The target is 5-formyltetrahydrofolate cyclo-ligase from Amylolactobacillus.

Target sequence: MDKSSFRAEQIIRLEDFFQTAKSRTETDELLVKISQSPIFQSATSVGISLNDDLQLPINQLVRQLRDLGKDVYLARPTKRNQLDFILWPAEINIPKSVAELNQFNDNVVNNRLDLIVAPGMAFSQKGHYRVGVGEGNFDFFLNRYQTKTVGIAYSKMLFEEPEWDISMLDVPVDEIITVG

Starting binder sequence: MIKLEESKGNKYAVAVVDDDEVFLVLAFKDKEEREKIAEFVEKKAKELGVDLESIENERELLGERVYYFVAALKGKNAKKLLEKILKKIFEDQ

Here is the predicted structure of the unmutated complex.
């Protein structure tokens, strides 16, 4: 199945899932697993992206990462279809949108991070393949910078094998953190 | 900004072009082809005065090993170099 068709179907599944009490239970479980994970424990700088309501809540993730002593960087699209990771100060609320993020003028950029939480609406256990949210900016970044990556998957985001087409541009994640 | 993408058999290329800057990902299922193109690009970048930053890596995708050449090309001749690279990969069979 091409990725565009897969995303359309997966969005519907995730919309249904995130209205359930199970999704809230899984959020709590994922946050615990993040705090116990060696891949996070060994990282000092952690990159994340702004996301929608169909993902782990970003404010809770950031608070957890900062409680663990991590420096948190937000992915900001640049004008050349690239990403920069900018250090987000603890004193400033997490922006609600890329538009708000782009209004931030104090640019401490670091693209050589210890760990990136790769955004995805689906991950495969076999091969650790990922379906992102659209433009391929992360795959371009990960092809350029050899950064360790982790995917965080609710039960409805996890597939045994990829049910979507894989391209040579795609960069698998190094690790998947999931429930169970 | 212009995105160019081409695939033929065991070879893949994607480039993002913005003014005199090119970001390029080349992928090959044949390691020797990746190495030959890397040497070609380094030589041609010097000849054309193009600033080149590059990295080589490899990964397994769907049970097959794939070899990458990832580059940033900067300078007034960066697009000319990109054209030569694509011709070398896809037209010099």
């Amino acid at each position: 199945m091409d990725k565009s068709s897969f995303r359309a179907e997966q969005i519907i599944r995730l919309e249904d899932f995130f209205q359930t009490a199970k999704s809230r239970t899984e959020t709590d479980e994922l946050l615990v697993k993040i705090s116990q994970s060696p891949i996070f424990q060994s990282a000092t700088s952690v990159g994340i992206s702004l996301n929608d309501d169909l993902q782990l809540p970003i404010n809770q993730l950031v608070r957890q990462l900062r409680d663990l002593g991590k420096d948190v960087y937000l992915a900001r699209p640049t004008k050349r279809n690239q990403l920069d990771f900018i250090l987000w100060p603890a004193e400033i609320n997490i922006p609600k949108s890329v538009a708000e993020l782009n209004q931030f003028n104090d640019n401490v950029v670091n693209n050589r991070l210890d760990l990136i939480v790769a955004p995805g609406m689906a991950f495969s256990q076999k091969g650790h393949y990922r379906v992102g949210v659209g433009e391929g900016n992360f795959d371009f970044f990960l092809n350029r910078y050899q950064t360790k990556t982790v995917g965080i998957a609710y039960s409805k985001m996890l597939f045994e094998e990829p049910e979507w087409d894989i391209s040579m541009l795609d960069v698998p994640v190094d690790e998947i953190i999931t429930v169970g | 900004m212009i995105k160019l993408e081409e695939s033929k058999g065991n070879k893949y290329a994607v480039a993002v072009v913005d003014d005199d800057e090119v970001f390029l990902v080349l992928a090959f299922k044949d390691k020797e082809e990746r190495e030959k193109i890397a040497e070609f690009v380094e030589k041609k970048a010097k000849e054309l005065g193009v600033d080149l930053e590059s990295i080589e890596n490899e990964r397994e995708l769907l049970g097959e090993r794939v070899y990458y050449f990832v580059a940033a090309l900067k300078g007034k001749n960066a697009k000319k170099l990109l054209e030569k690279i694509l011709k070398k990969i896809f037209e010099d069979q």

Every structure and every outcome described here was computed by a predictive model, and none was measured in a laboratory.

The first variant carried the replacement tyrosine 68 to lysine, in strand 5 of the binder. In the starting design, the Tyr68 side chain hydrogen-bonded to the backbone of the target's Met168. The variant came out ahead in the prediction and became the current lead. Lys68 kept the bond to the Met168 backbone and added hydrogen bonds to the backbone of the target's Asp170 and to the target's Asn143. A likely reason is that a long, charged side chain can satisfy several polar groups here. The change had a cost nearby, since the binder's Arg59 lost its hydrogen bond to Asn143.

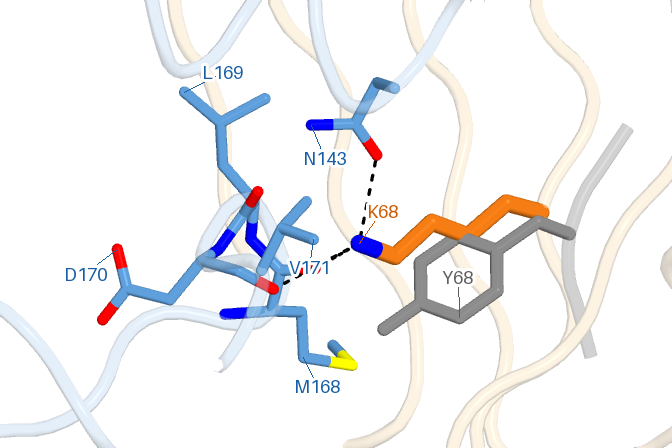
Close-up of tyrosine 68 to lysine, with the old side chain in gray, the new one in orange, and the target's Asn143, Met168, Leu169, Asp170 and Val171 in blue. In every panel, a dashed line is a polar contact in that particular model; the text follows the consensus of the predictions, so the two can differ.

Next came a pair of replacements on the binder: alanine 27 to leucine in strand 3 and asparagine 57 to arginine in strand 4. Ala27 sat against the target's Met168, while the Asn57 side chain hydrogen-bonded to the backbone of the target's Asn143. This variant was a far poorer predicted binder, and the current lead stayed in place. The model could not place either new side chain reliably, so there are no new contacts to interpret. Both replacements add considerable bulk, which may have disturbed the fit, but the pair cannot show which one did the harm.

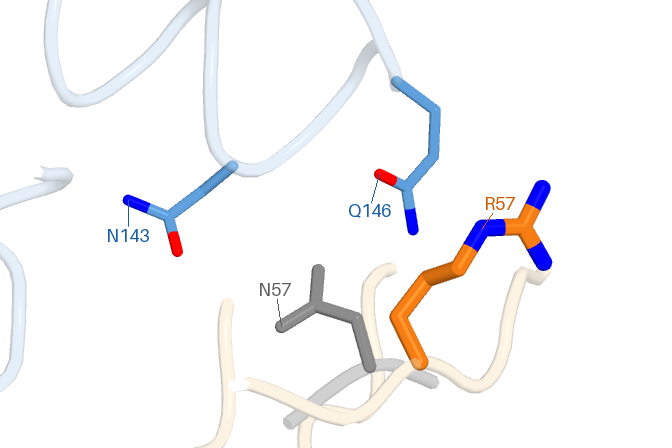
Close-up of asparagine 57 to arginine, near the target's Asn143 and Gln146.

Another pair followed: aspartate 18 to glutamate in strand 2, and asparagine 57 to histidine in strand 4. In the current lead, the binder's Asp18 lay against the target's Arg80, and Asn57 again bonded to the Asn143 backbone. With both replacements in place, the design was expected to be a stronger binder, and it became the current lead. Glu18 now contacted the target's Lys79 as well as Arg80, and its side chain hydrogen-bonded to the Arg80 backbone. His57 kept the bond to the Asn143 backbone and also rested against the target's Gln146. The longer acid probably reaches its positively charged neighbors more easily, though the gain belongs to the pair and cannot be divided between them.

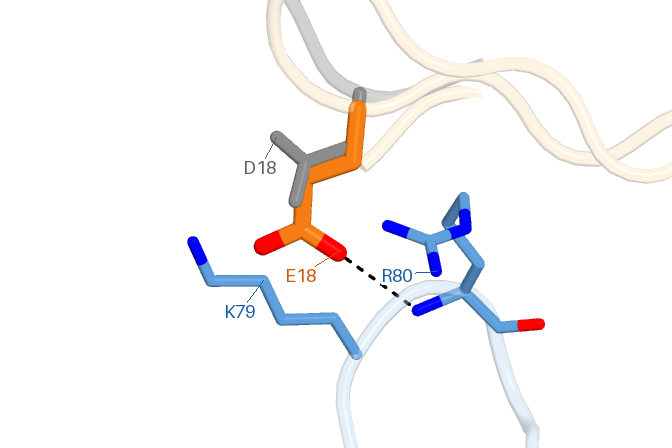
Close-up of aspartate 18 to glutamate, beside the target's Lys79 and Arg80.

The following variant had lysine 29 to methionine, in a loop of the binder. Lys29 lay along the target's Met168. The variant came out behind in the prediction, so Lys29 was kept. Met29 made only marginal contact with the target's Met168. That lost contact may explain the drop, even though two methionines might seem a natural match.

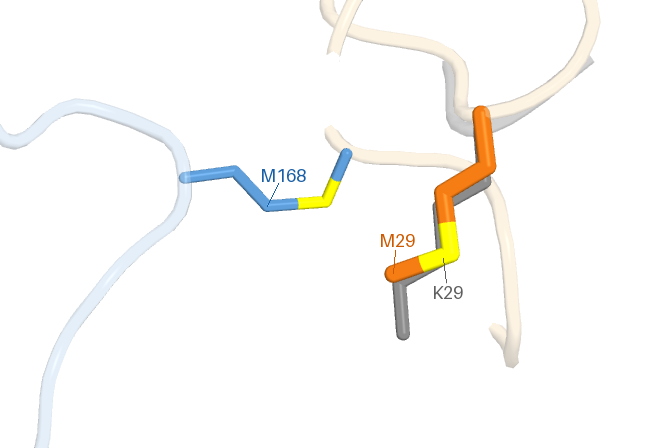
Close-up of lysine 29 to methionine, near the target's Met168.

Valine 16 to leucine, in the binder's strand 2, was tried next. Val16 nestled against the target's Arg80 and Phe140. The prediction hardly moved, and the current lead was retained. Leu16 still covered Phe140 but met the target's Asn81 instead of Arg80. Elsewhere, the binder's Glu21 lost its packing against Arg80, while His57 gained a hydrogen bond to the target's Gln146. Both side chains are greasy and suit the aromatic Phe140, which may be why the swap mattered so little.

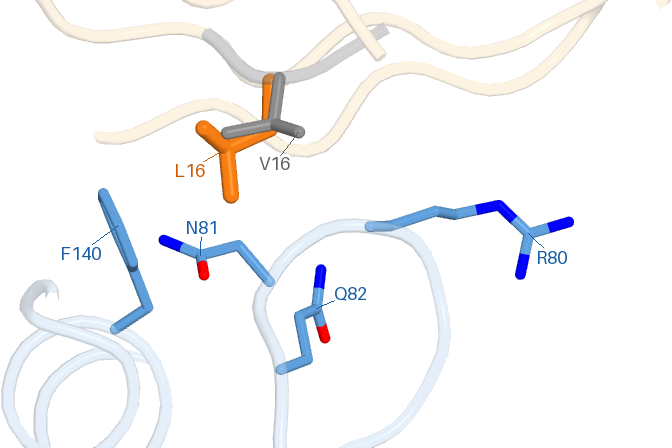
Close-up of valine 16 to leucine, with the target's Arg80, Asn81, Gln82 and Phe140.

In the next variant the replacement was isoleucine 55 to valine, in strand 4 of the binder. Ile55 had only glancing contact with the target's Asn143, Arg144 and Gln146. As a predicted binder, the variant was on a par with the current lead, which did not change. Val55 kept its slight contact with Asn143 and Arg144 but no longer reached Gln146. Removing a small piece of a hydrophobic side chain at the margin of the interface would be expected to matter little.

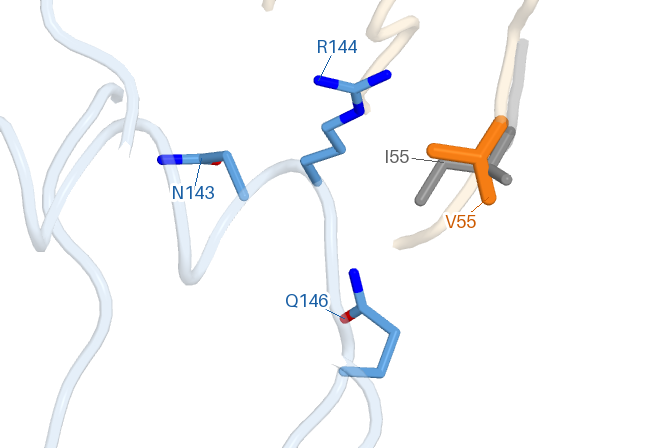
Close-up of isoleucine 55 to valine, near the target's Asn143, Arg144 and Gln146.

Valine 16 to leucine then returned, this time together with arginine 34 to lysine in helix 1 of the binder. Val16 touched the target's Arg80 and Phe140 as before, whereas Arg34 had no lasting contact with the target. Once more the prediction was essentially level, and neither replacement was carried forward. Leu16 sat against the target's Gln82 and Phe140, and Lys34, like Arg34, stayed clear of the target. Exchanging one positively charged residue for another away from the interface plausibly changes little.

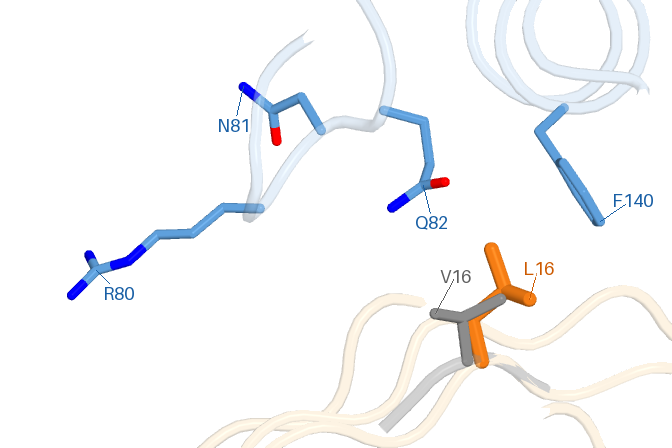
Close-up of valine 16 to leucine in the variant that also carries arginine 34 to lysine, with the target's Arg80, Asn81, Gln82 and Phe140.

The next variant combined aspartate 19 to glutamate, in a loop, with glutamate 53 to glutamine, in strand 4. On the binder, Asp19 just reached the target's Lys79, and Glu53 just reached the target's Arg144. The variant was expected to be a much weaker binder, and the current lead stood. Glu19 lost its touch on Lys79, and Gln53 kept only a faint one on Arg144. The larger losses lay nearby: the binder's Glu18 gave up its hydrogen bond to the Arg80 backbone, and Glu21 gave up its salt bridge with Arg80. Weaker charge pairing with this basic patch is a reasonable explanation, but the two replacements were not separated.

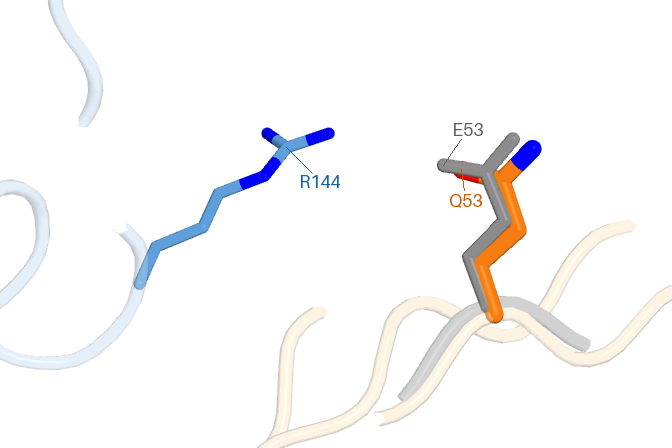
Close-up of glutamate 53 to glutamine, beside the target's Arg144.

Valine 25 to isoleucine, in strand 3 of the binder, came next. Val25 packed against the target's Asn143 and Leu169. The outcome was close to even, so valine remained in the current lead. Ile25 held both contacts and also met the target's Phe140. The slightly larger hydrophobic side chain was evidently accommodated, yet the extra contact brought no clear predicted benefit.

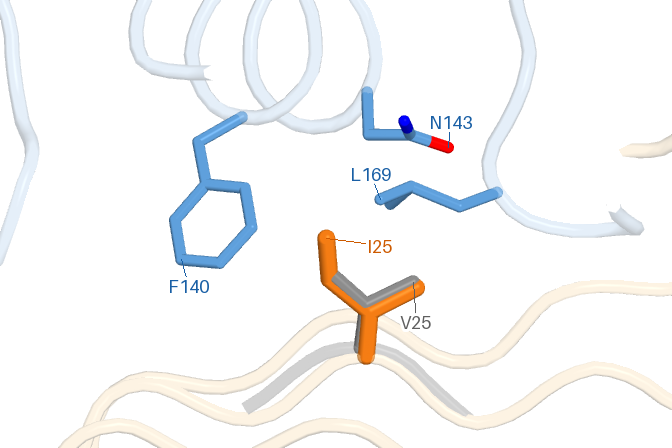
Close-up of valine 25 to isoleucine, with the target's Phe140, Asn143 and Leu169.

Position 27 was then revisited with alanine 27 to proline, again in strand 3. Ala27 rested on the target's Met168. This was a far poorer predicted binder, and alanine was kept. Pro27 still touched Met168, so direct contact does not account for the fall. Proline cannot donate a backbone hydrogen bond and often disrupts strands, which may be the problem. Consistent with a wider disturbance, the binder's Tyr12 lost contact with the target's Leu169, and Arg59 lost contact with the target's Val171.

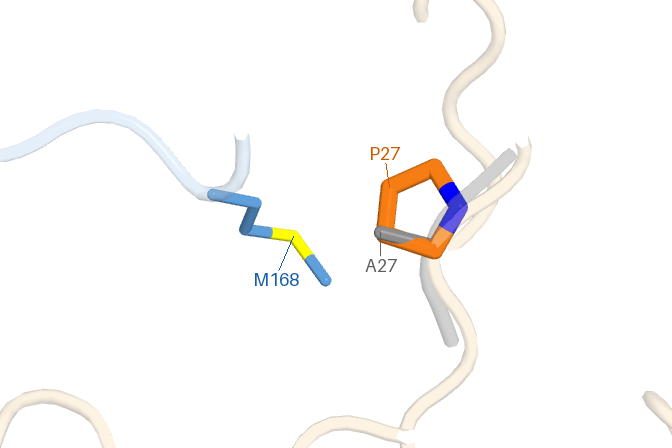
Close-up of alanine 27 to proline, near the target's Met168.

Tyrosine 12 to histidine followed, in strand 2 of the binder. Tyr12 lay across the target's Met168 and Leu169. The variant was a poorer predicted binder and was not carried forward. His12 touched the same pair of target residues, while the binder's Arg59 lost its packing against Val171. Histidine's smaller, more polar ring probably covers this hydrophobic surface less well.

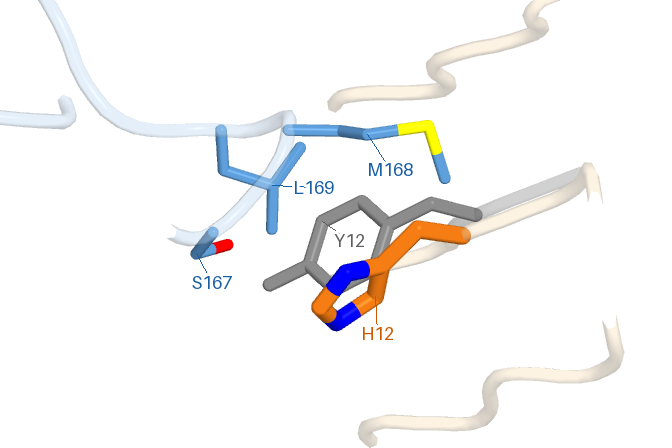
Close-up of tyrosine 12 to histidine, with the target's Ser167, Met168 and Leu169.

A double variant next joined tyrosine 12 to glutamine with isoleucine 55 to glutamate in strand 4. Tyr12 still covered the target's Met168 and Leu169, and Ile55 still made its glancing contacts with Asn143, Arg144 and Gln146. The design fell far behind in the prediction, leaving the current lead untouched. The new contacts look attractive on paper: Gln12 hydrogen-bonded to the target's Ser167 and to the Met168 backbone, and Glu55 formed a salt bridge with the target's Arg112. They evidently did not compensate for what was lost, perhaps the broad aromatic surface of Tyr12, though the share of each replacement is unknown.

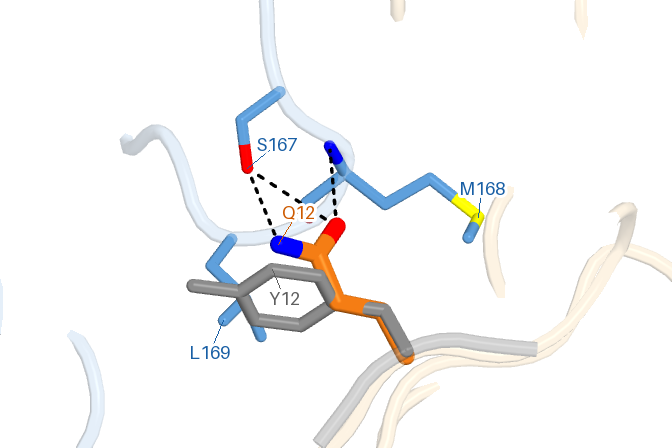
Close-up of tyrosine 12 to glutamine, with the target's Ser167, Met168 and Leu169.

Tyrosine 12 to isoleucine tested the same position alone. The residue being replaced had the same Met168 and Leu169 contacts on the target. The variant was expected to be a much weaker binder, and tyrosine stayed. Ile12 preserved both contacts, so a simple contact list does not explain the result. Loss of the large aromatic side chain is a plausible cause, and the binder's Glu18 also lost its hydrogen bond to the Arg80 backbone.

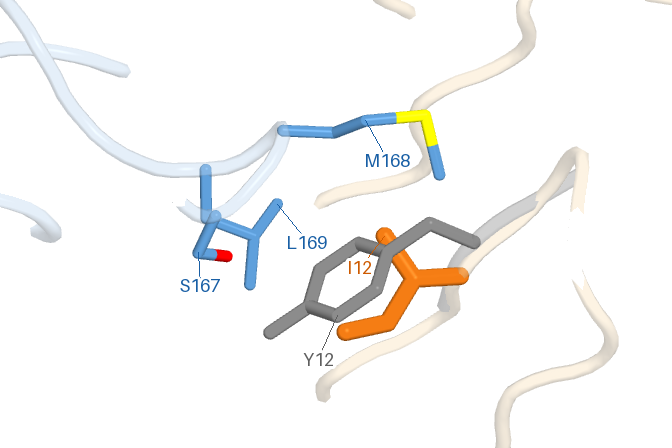
Close-up of tyrosine 12 to isoleucine, with the target's Ser167, Met168 and Leu169.

The next replacement was leucine 61 to lysine, in strand 4 of the binder. Leu61 filled a spot formed by the target's Tyr129, Met168 and Pro172. The variant came out far behind in the prediction and was set aside. Lys61 touched Tyr129 and Ile166 but lost Met168 and Pro172. The neighboring Leu62 also lost its backbone hydrogen bond to Tyr129. Placing a charge in a largely hydrophobic setting is the likely fault.

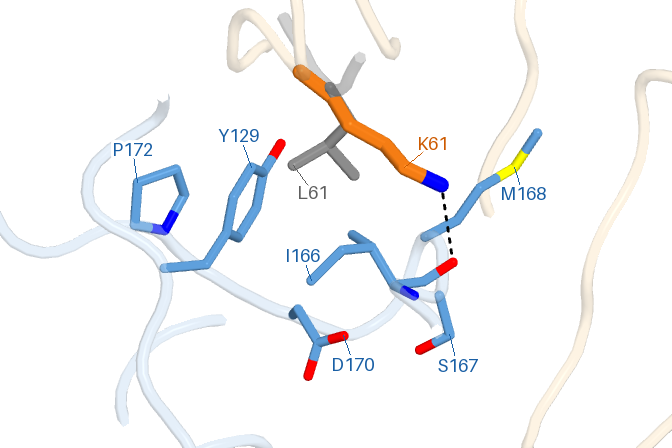
Close-up of leucine 61 to lysine, with the target's Tyr129, Ile166, Ser167, Met168, Asp170 and Pro172.

Lysine 3 to glycine came next, in the binder's strand 1. Lys3 grazed the target's Glu135 and Phe140. The result was a poorer predicted binder, and lysine was retained. Gly3 made no lasting contact with the target, and Glu18 lost its bond to the Arg80 backbone. Glycine has no side chain with which to replace lysine's reach or its positive charge near Glu135, which may account for the decline.

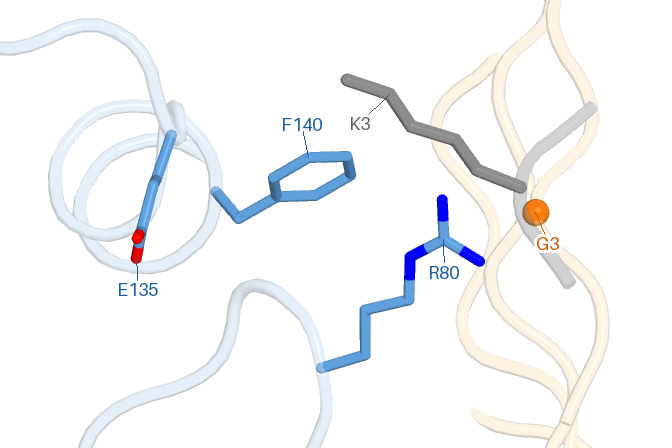
Close-up of lysine 3 to glycine, with the target's Arg80, Glu135 and Phe140.

Arginine 59 to valine, in strand 4 of the binder, was then tried. Arg59 lay against the target's Val171 and Pro172. The variant was a better predicted binder and took over as the current lead. Val59 kept Pro172 but gave up Val171. Around it, His57 gained a hydrogen bond to the Asn143 side chain, and Leu61 gained contact with Ile166. A compact, uncharged side chain probably suits this hydrophobic edge better than arginine.

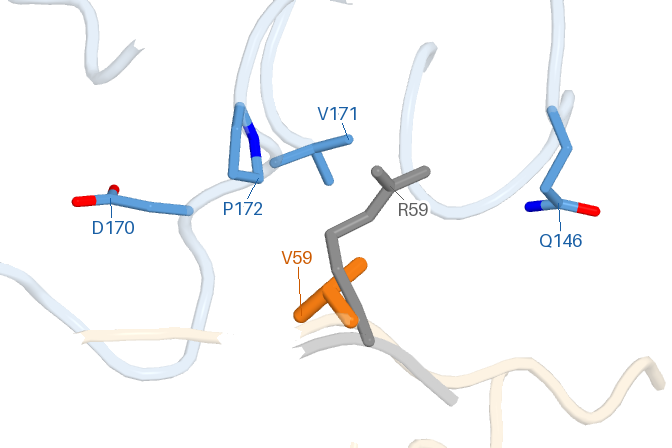
Close-up of arginine 59 to valine, with the target's Gln146, Asp170, Val171 and Pro172.

That last variant was the overall best, predicted to be far better than the starting design. It combined Glu18, His57, Val59 and Lys68.

Final binder sequence: MIKLEESKGNKYAVAVVEDDEVFLVLAFKDKEEREKIAEFVEKKAKELGVDLESIEHEVELLGERVYKFVAALKGKNAKKLLEKILKKIFEDQ

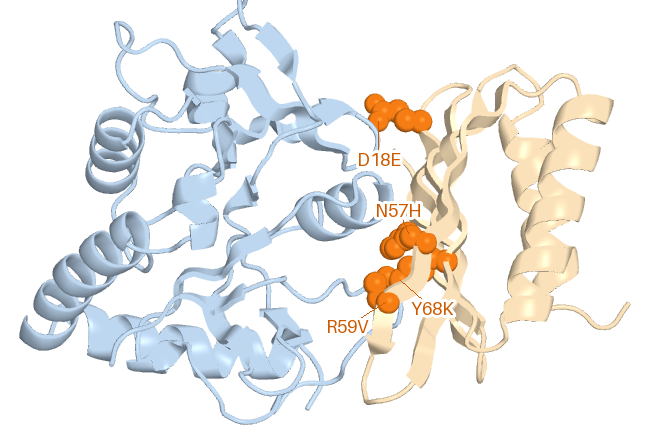
The whole final complex, with the target in pale blue, the binder in pale orange, and the side chains that differ from the start shown as orange spheres.

Overall, the predictions favor a binder that covers the target's hydrophobic stretch from Ile166 to Pro172 and meets the polar and charged groups around it. On the binder, position 12 favors tyrosine: histidine and isoleucine both did worse, even with the same direct contacts. Position 61 favors leucine over lysine, and position 59 favors valine over arginine. Position 27 favors small alanine; proline did badly, and leucine failed only in company with another replacement. Positions 16 and 25 need a modest hydrophobic side chain, with little to choose between valine and leucine at 16, or valine and isoleucine at 25. Position 55 accepts isoleucine or valine.

Polar positions are more specific. Lysine is favored over tyrosine at 68, over methionine at 29 and over glycine at 3. Glutamate at 18 and histidine at 57 are favored as a pair, beside Arg80 and Asn143 of the target, but their separate contributions remain open. It also seems prudent to preserve the acidic residues facing the target's Lys79, Arg80 and Arg144, although that evidence comes from a joint change. What the predictions advise against is charge within the hydrophobic patch, proline in the contacting strand, and trust in a new hydrogen bond or salt bridge as proof of improvement.